# Fv variants against a halobacterial deaminase-reductase domain protein

The target is a bifunctional deaminase-reductase domain-containing protein from Halobacteria.

Target sequence: MSDLILYIAASVDGFIATPDGGVEWLDEFQQESGGANSDDGGYDEFFASVDCLVMGSRTYEQVLEFGAWPYEDRPTYVLTSRELPLADDAVSLVDEEPGELVADLRANHDRIWLVGGGALARSMLRANCVDELRLHLVPVMLGSGISLFGTDEPRRDLELLETTTRGGGLVELRYRIESATGR

Starting Fv, with VH and VL each numbered sequentially: VH: QVQLVQSGAEVKKPGSSVKVSCKASGGTSSFYAFSWVRQAPGQGLEYLGEVNPIFNTANYNKKFKGRVTITADKSTSTAYMELSSLRSEDTAVYYCARGNPEEKYSYFGYAYWGQGTMVTVSS VL: DVVMTQSPLSLPVTLGQPASISCRSSQSKDEEYLGLFLNWFQQRPGQSPRRLIYKGSNRASGVPDRFSGSGSGTDFTLKISRVEAEDVGVYYCMQSLEKPPTFGQGTKLEIK

Backbone model:
Amino acid sequence: MSDLILYIAASVDGFIATPDGGVEWLDEFQQESGGANSDDGGYDEFFASVDCLVMGSRTYEQVLEFGAWPYEDRPTYVLTSRELPLADDAVSLVDEEPGELVADLRANHDRIWLVGGGALARSMLRANCVDELRLHLVPVMLGSGISLFGTDEPRRDLELLETTTRGGGLVELRYRIESATGR
Amino acid sequence: QVQLVQSGAEVKKPGSSVKVSCKASGGTSSFYAFSWVRQAPGQGLEYLGEVNPIFNTANYNKKFKGRVTITADKSTSTAYMELSSLRSEDTAVYYCARGNPEEKYSYFGYAYWGQGTMVTVSS
Amino acid sequence: DVVMTQSPLSLPVTLGQPASISCRSSQSKDEEYLGLFLNWFQQRPGQSPRRLIYKGSNRASGVPDRFSGSGSGTDFTLKISRVEAEDVGVYYCMQSLEKPPTFGQGTKLEIK
């Protein structure tokens, strides 16, 4: 009864970050379209529906860098074997296999946001854990960078749930991810 | 090239409120929090709080016991700090600050500072 | 709250001579990570603070190489290899490992 949702932005050519992990291109997009496009791209509605968050350690470190913890009181699980500072009382550092963590979380949470990054997202996809993809296509081609999807990954069929055009040329795609064995 | 420009000096009576603005320009990442720090005359630096301009979420120094409200308007790249129930000991220069995206993993946003806003509380 | 203690609080220095400012944290847990959250700031008379050092030892953009930071655990040092007239001001350390971020008392550097 629980969904793991990958809610993430990517360039049209499939990158979530520049090769050095930077997201300046997202900021540039928002600034160039900010006066004409001031909506949140559906973020507020999505976040209001989310019961907890899961993220990798690199993503967590980036959130620490931004400051002013953005996720309120939502339980947040950071997959890491390292000791990292706790940005908020809601943060737990966990050292489990991704599939095992998700299985544990499904028992107590209905909607789990897989924040990222690329490595964790690919790991969860390989473990067949991700139920829904909410992809925000930013109208840019980065040419290189950290891919959302890896090479040599198993084929996954998707069922389109919704498509939404946002301001500034942003397109939101919602897909259900079918299991590898014919679901 | 990055600039933080704050609103002008203010003179206030005890018990009133003040709202100071901080506008960012020049290529600052919109993901970085605006932080607020104050400095009483002849004294050191004291953290007030911060706001994430994307999510408009804020952290506060509990020493101010809910007297501080910090908000952001991402459409104008402007943050606001409001301090209520002013006392004479709130007389200080109030600074805003932000991070530098090129200084990755520095874990806080104090790379760029505004010019400061003098707030004087006197009867 | 974590207390950051600077020494000395007043530092008269002859031009061209080295200067050293120490900063000690009251942090007792997670101290091995404190360096990642340790900064040094310079405030010249009448000016806003300027970051000199982040992550304990990294010079911020545009900071001359005569400034260096070092330390580990709860003890950190800012050094100026050769003091110049423009270095007059107050220097602050700051930690942001534990909320709220806290600053040292400041060290006033003067040319004697």

All structures and outcomes here are computed predictions, with no lab measurement behind them.

## VH F108G and VL D30Q

Together, VH F108G in CDR-H3 and VL D30Q in CDR-L1 give a large predicted gain in affinity over the starting design. VH F108 only grazes target E65, and glycine there has no lasting contact. VL D30 has no stable partner, whereas the longer, neutral glutamine lies against target L86 and hydrogen-bonds to its backbone. Removing a negative charge near this acidic loop may also help, as may shedding the phenyl ring, but the variant cannot divide the credit. Both changes are carried forward.

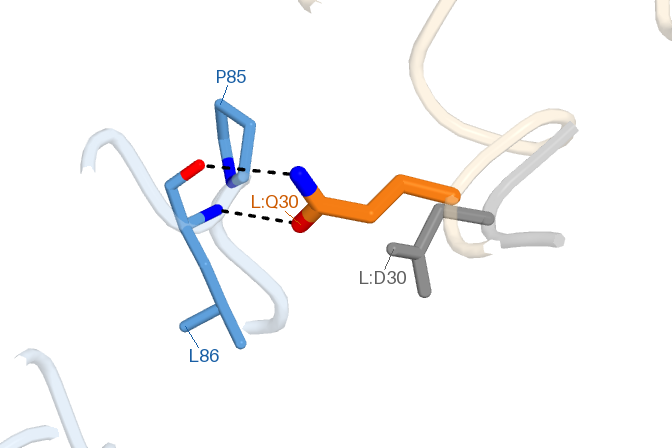
VL D30Q beside target P85 and L86, with the old binder overlaid on the new pose, the old side chain gray, the new one orange and target residues blue. The close-ups each come from a single predicted structure, whose polar contacts are dashed; the text goes by what most predictions agree on, which may be fewer bonds.

## VH Y107L and VL L97V

Pairing VH Y107L in CDR-H3 with VL L97V in CDR-L3 leaves predicted affinity about level. Leucine lacks the tyrosine's hydrogen bond to target E61, but rests against target E61 and L64 and bonds through its backbone to target E65. The valine settles against target P85, which VL L97 only brushes. Other contacts shift, and the salt bridge from VL K99 to target D88 disappears, so gains and losses may cancel. Neither change is kept.

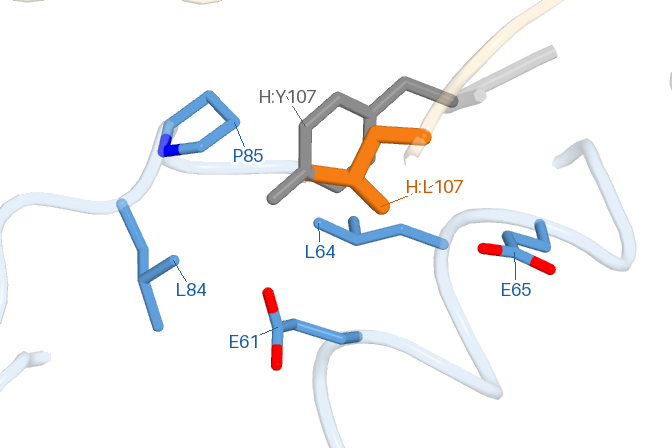
VH Y107L with target E61, L64, E65, L84 and P85.

## VL Y33F

VL Y33F, which removes a hydroxyl from CDR-L1, is predicted to improve binding. Both rings lie across target E83, L84 and P85. The only new feature is that VL E32 comes close to target E83, a normally unfavorable meeting of like charges, so the contacts do not explain the gain. The change joins the running best.

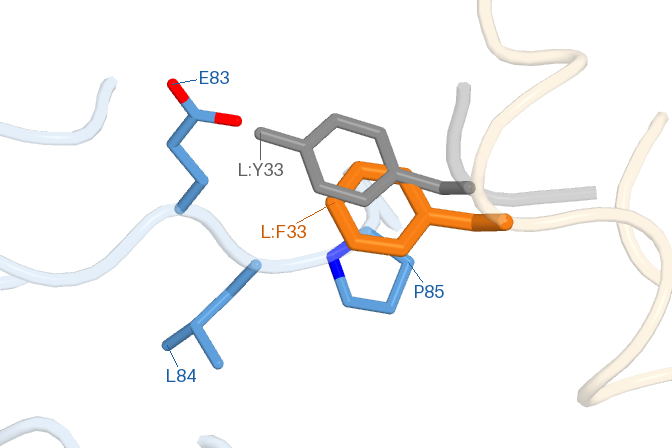
VL Y33F with target E83, L84 and P85.

## VH F31L and VH I54F

With VH F31L in CDR-H1 and VH I54F in CDR-H2, expected affinity is essentially unchanged. Leucine retains the hydrophobic contacts with target V23 and F66 while trading target L26 for D27. The larger ring at VH 54 leans on target Q30, which isoleucine scarcely reaches. Nearby, VH T57 gains a hydrogen bond to the backbone of target A68, and VH Y32 loses its bond to target E65. The exchange appears even, and the running best stands.

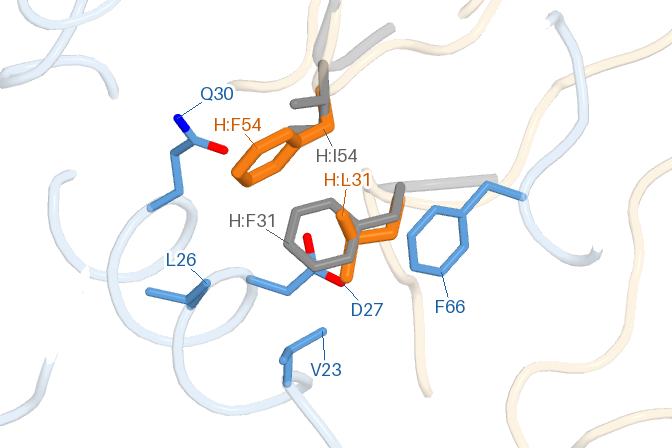
VH F31L and VH I54F with target V23, L26, D27, Q30 and F66.

## VH Y107N

VH Y107N in CDR-H3 has no clear effect on predicted binding. Tyrosine hydrogen-bonds to target E61, sits against target L64 and bonds through its backbone to target E65. The shorter asparagine only skims the latter two residues, and VH K74 also parts from target Q30. These interactions appear dispensable, however useful they look in the structure. The change is set aside.

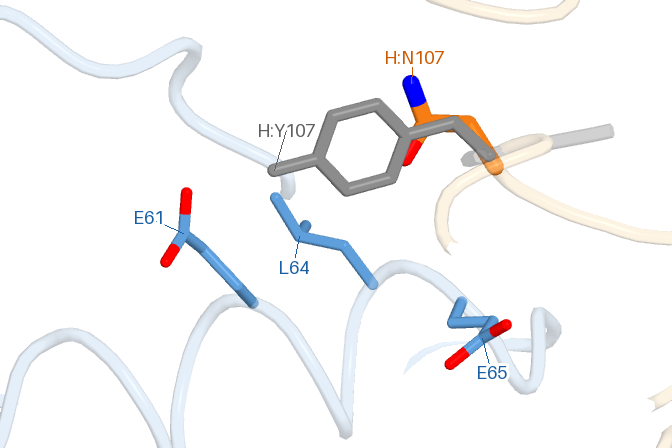
VH Y107N with target E61, L64 and E65.

## VH N52I

In CDR-H2, VH N52I is expected to enhance affinity. Asparagine hydrogen-bonds to the backbone of target G67, while isoleucine instead nestles among target F66, A68 and P70. VH F55 now reaches target F66 and VH T57 bonds to the backbone of target P70, although VH Y32 loses its hydrogen bond to target E65 and its contact with target F66. Covering this nonpolar patch with a branched hydrocarbon probably outweighs the lost polar bonds. The variant becomes the running best.

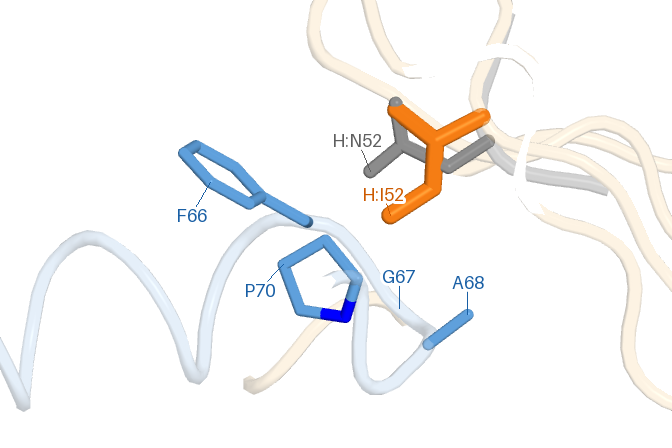
VH N52I with target F66, G67, A68 and P70.

## VH F55L and VH Y105K

Combining VH F55L in CDR-H2 with VH Y105K in CDR-H3 leaves modelled affinity much the same. Phenylalanine spans target Y43, F66, P70 and Y71, of which leucine keeps Y43 and P70. Lysine preserves the backbone hydrogen bond from VH 105 to target E65, but brings its positive charge near target R82. The salt bridge between VL K29 and target D89 is lost, while VH Y32 regains target F66, perhaps offsetting the smaller leucine. Neither change is carried forward.

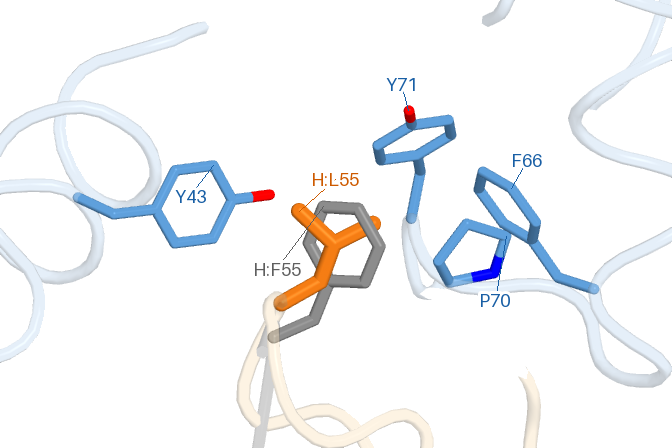
VH F55L with target Y43, F66, P70 and Y71.

## VH G27Y

VH G27Y in CDR-H1 is predicted to be neutral for binding. Neither glycine nor tyrosine stays in contact with the target, so the added ring apparently finds no surface to cover. The running best keeps its glycine.

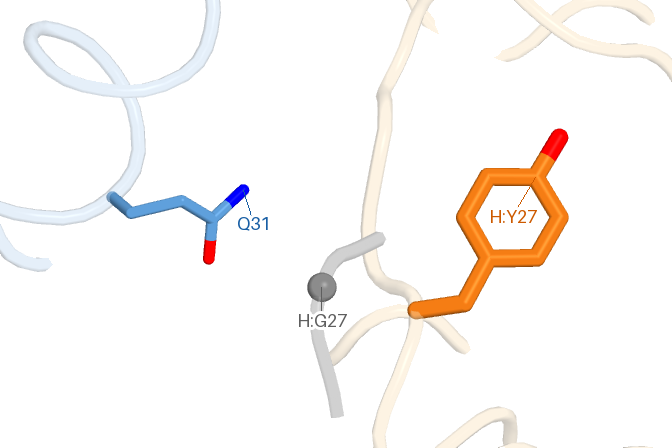
VH G27Y with target Q31.

## VH G27L

At the same position, VH G27L makes little difference to expected affinity. Leucine engages the target no more than glycine does, and a framework contact between VH S75 and target G34 lapses without evident cost. The position seems to accept bulk without profiting from it, and the change is not kept.

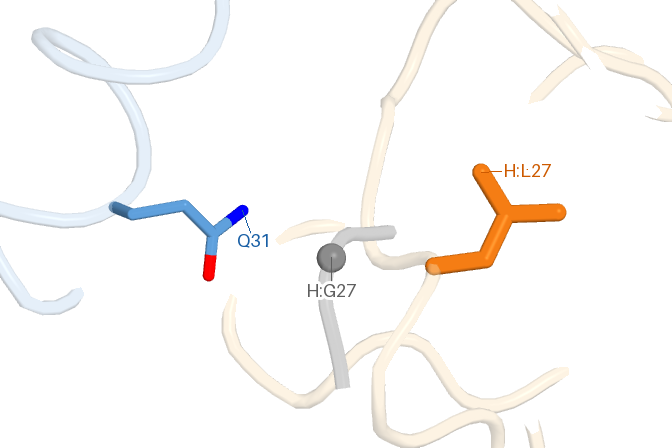
VH G27L with target Q31.

## VL Q30T

VL Q30T in CDR-L1 is predicted to weaken binding. Glutamine touches target L86 and hydrogen-bonds to its backbone, whereas threonine holds no stable contact. The neighboring salt bridge from VL K29 to target D89 also goes. Threonine can form hydrogen bonds, but like the original aspartate it is probably too short to do so here. Glutamine stays in the running best.

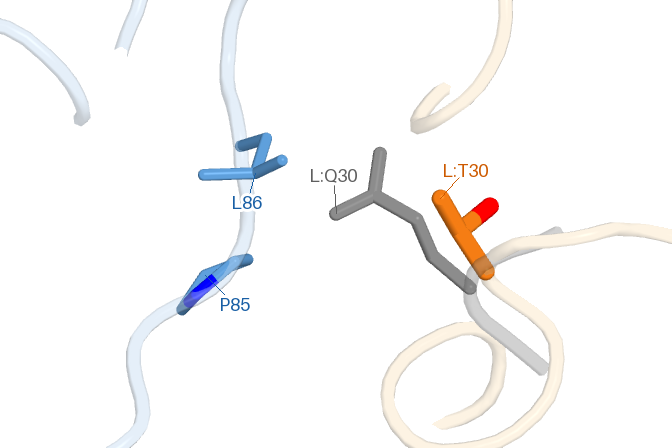
VL Q30T with target P85 and L86.

## VH Y32G and VL F33G

VH Y32G in CDR-H1 and VL F33G in CDR-L1 together bring a large predicted loss of affinity. VH Y32 rests against target E65, while its replacement merely grazes target F66. At VL 33, the contact with target E83, L84 and P85 vanishes entirely. New contacts from VH Y105 to target E61 and from VL L36 to target P85 do not compensate. Replacing rings with glycines probably leaves gaps and loosens both loops, though each change's share is unknown. Both are discarded.

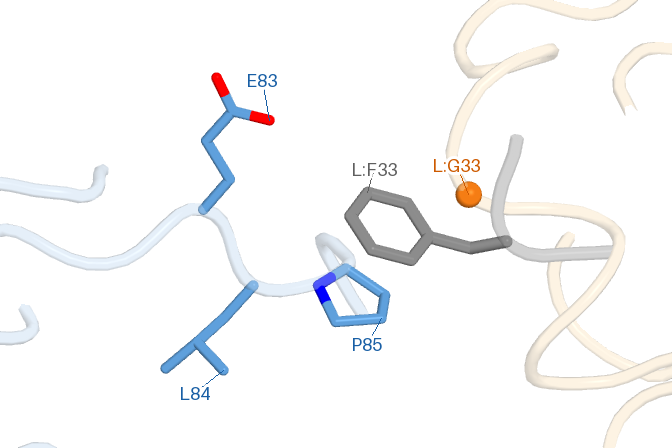
VL F33G with target E83, L84 and P85.

## VL L36D

Predicted affinity holds steady with VL L36D in CDR-L1. Neither leucine nor aspartate has a lasting partner on the target, so the added negative charge presumably sits too far from the acidic surface to matter. The running best is unchanged.

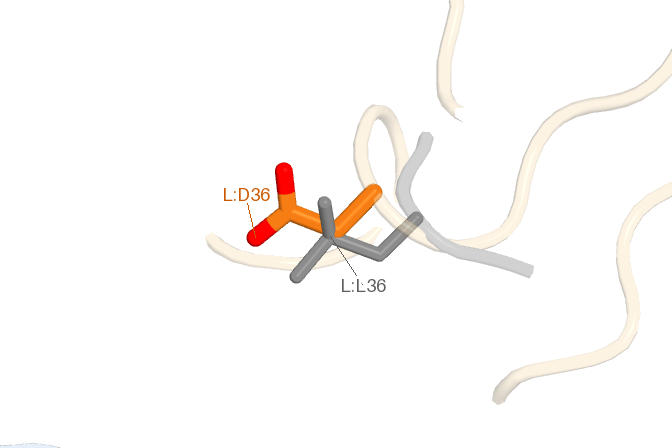
VL L36D, with no target residue near enough to draw.

## VH E102S

VH E102S in CDR-H3 yields neither a predicted gain nor a loss. Removing a carboxylate could ease repulsion from an acidic target, but neither glutamate nor serine maintains contact with it, which may be why the charge matters little. The glutamate remains.

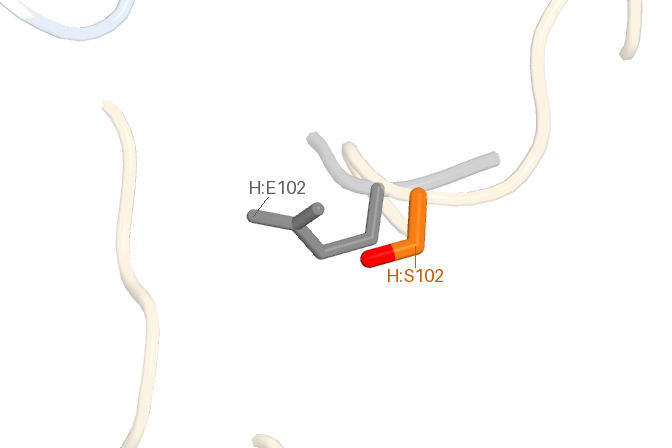
VH E102S, with no target residue close enough to show.

## VH G108S

VH G108S in CDR-H3 is expected to leave affinity about where it is. Glycine lightly brushes target L64, E65 and G67, and serine has no persistent contact. VH Y107 settles against target E65, while VH S75 leaves target G34. Either small residue seems to serve, and the running best retains glycine.

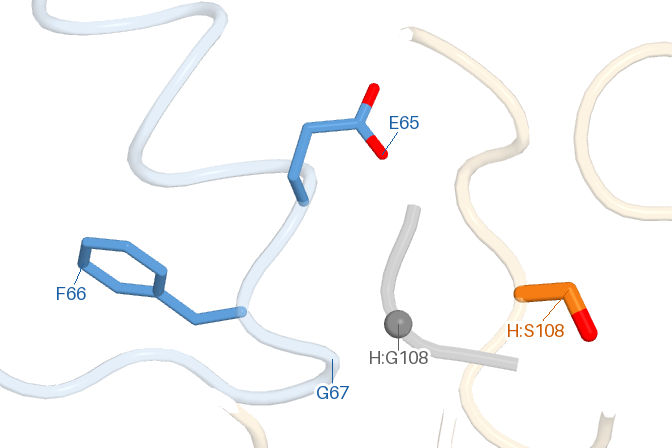
VH G108S with target E65, F66 and G67.

## VH F55Y and VH Y107H

The combination of VH F55Y in CDR-H2 and VH Y107H in CDR-H3 is predicted to impair binding. Tyrosine at VH 55 keeps the contacts with target Y43, F66, P70 and Y71 and adds a hydrogen bond to the last. Histidine stays against target L64 but loses the backbone bond to target E65. VH Y107N loses that bond without penalty, so the contacts alone do not explain the result. Partly burying a hydroxyl or an imidazole may be costly, but neither change is tested alone. Both are dropped.

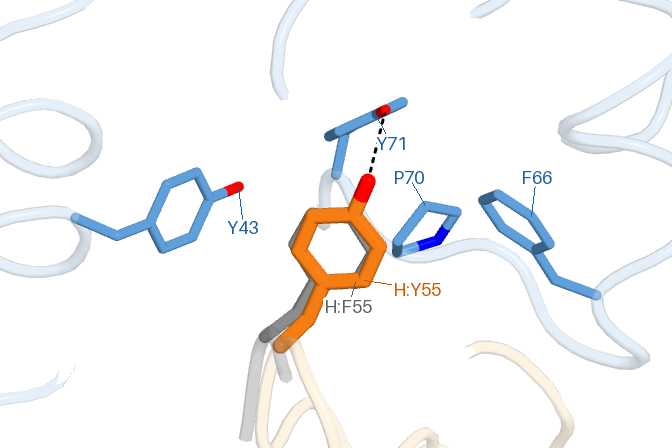
VH F55Y with target Y43, F66, P70 and Y71.

## VL F33N

With VL F33N in CDR-L1, predicted binding roughly matches the running best. Where phenylalanine covers target E83, L84 and P85, asparagine holds only the proline. VL E32 no longer sits close to target E83, and relief of that repulsion may balance the smaller contact. A ring is apparently not essential here, but phenylalanine is retained.

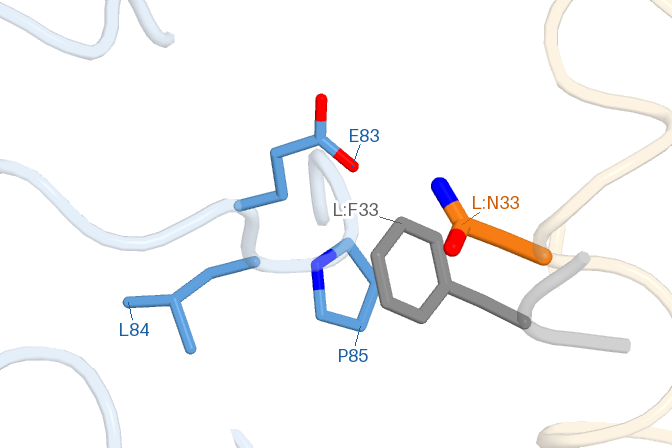
VL F33N with target E83, L84 and P85.

## The final design: VH N52I, VH F108G, VL D30Q and VL Y33F

The best design overall is the variant that adds VH N52I to VH F108G, VL D30Q and VL Y33F. It shows a large predicted gain in affinity over the start, and its interface is modelled with confidence.

Final sequence: VH: QVQLVQSGAEVKKPGSSVKVSCKASGGTSSFYAFSWVRQAPGQGLEYLGEVIPIFNTANYNKKFKGRVTITADKSTSTAYMELSSLRSEDTAVYYCARGNPEEKYSYGGYAYWGQGTMVTVSS VL: DVVMTQSPLSLPVTLGQPASISCRSSQSKQEEFLGLFLNWFQQRPGQSPRRLIYKGSNRASGVPDRFSGSGSGTDFTLKISRVEAEDVGVYYCMQSLEKPPTFGQGTKLEIK

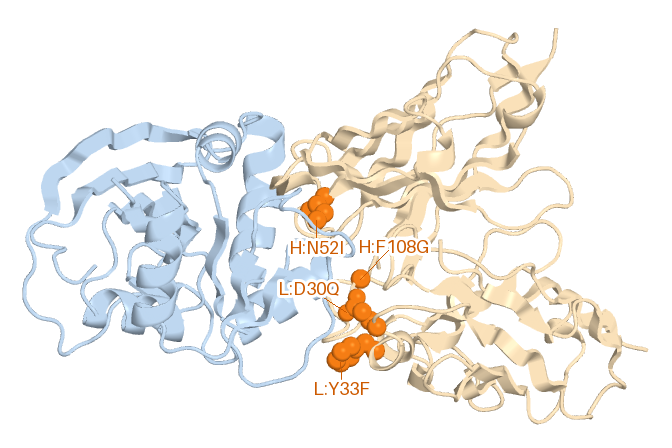
The whole final complex, with the target pale blue, the binder pale orange and side chains that differ from the start as orange spheres.

## What this target wants from a binder

The predictions favor nonpolar cover for target Y43, F66, A68, P70 and Y71. VH I52 and VH F55 supply it, and isoleucine is preferred to asparagine at VH 52. VH F31 extends the cover toward target L26. Leucine is tolerated at VH 31 and VH 55, each within a paired change. Beside this patch, VH A33 hydrogen-bonds to target F66 and VH 105–107 to target E65, all through the binder's backbone, which may explain why VH 105 and VH 107 accept quite different side chains.

Along the target loop from E83 to D89, the predictions favor a long, neutral hydrogen-bonding side chain at VL 30, where glutamine reaches the backbone of target L86. VL 33 does best with a side chain against target P85, with phenylalanine ahead of tyrosine and asparagine about equal to phenylalanine. VL F37 also meets that proline, while VL K29 and VL K99 pair with target D89 and D88, respectively. A small residue suits VH 108, though its separate benefit is untested.

The predictions argue against shortening VL Q30, replacing both VH Y32 and VL F33 with glycine, or combining VH F55Y with VH Y107H. The changes tried at VH 27, VH 102 and VL 36, which lack lasting target contacts, offer no predicted benefit.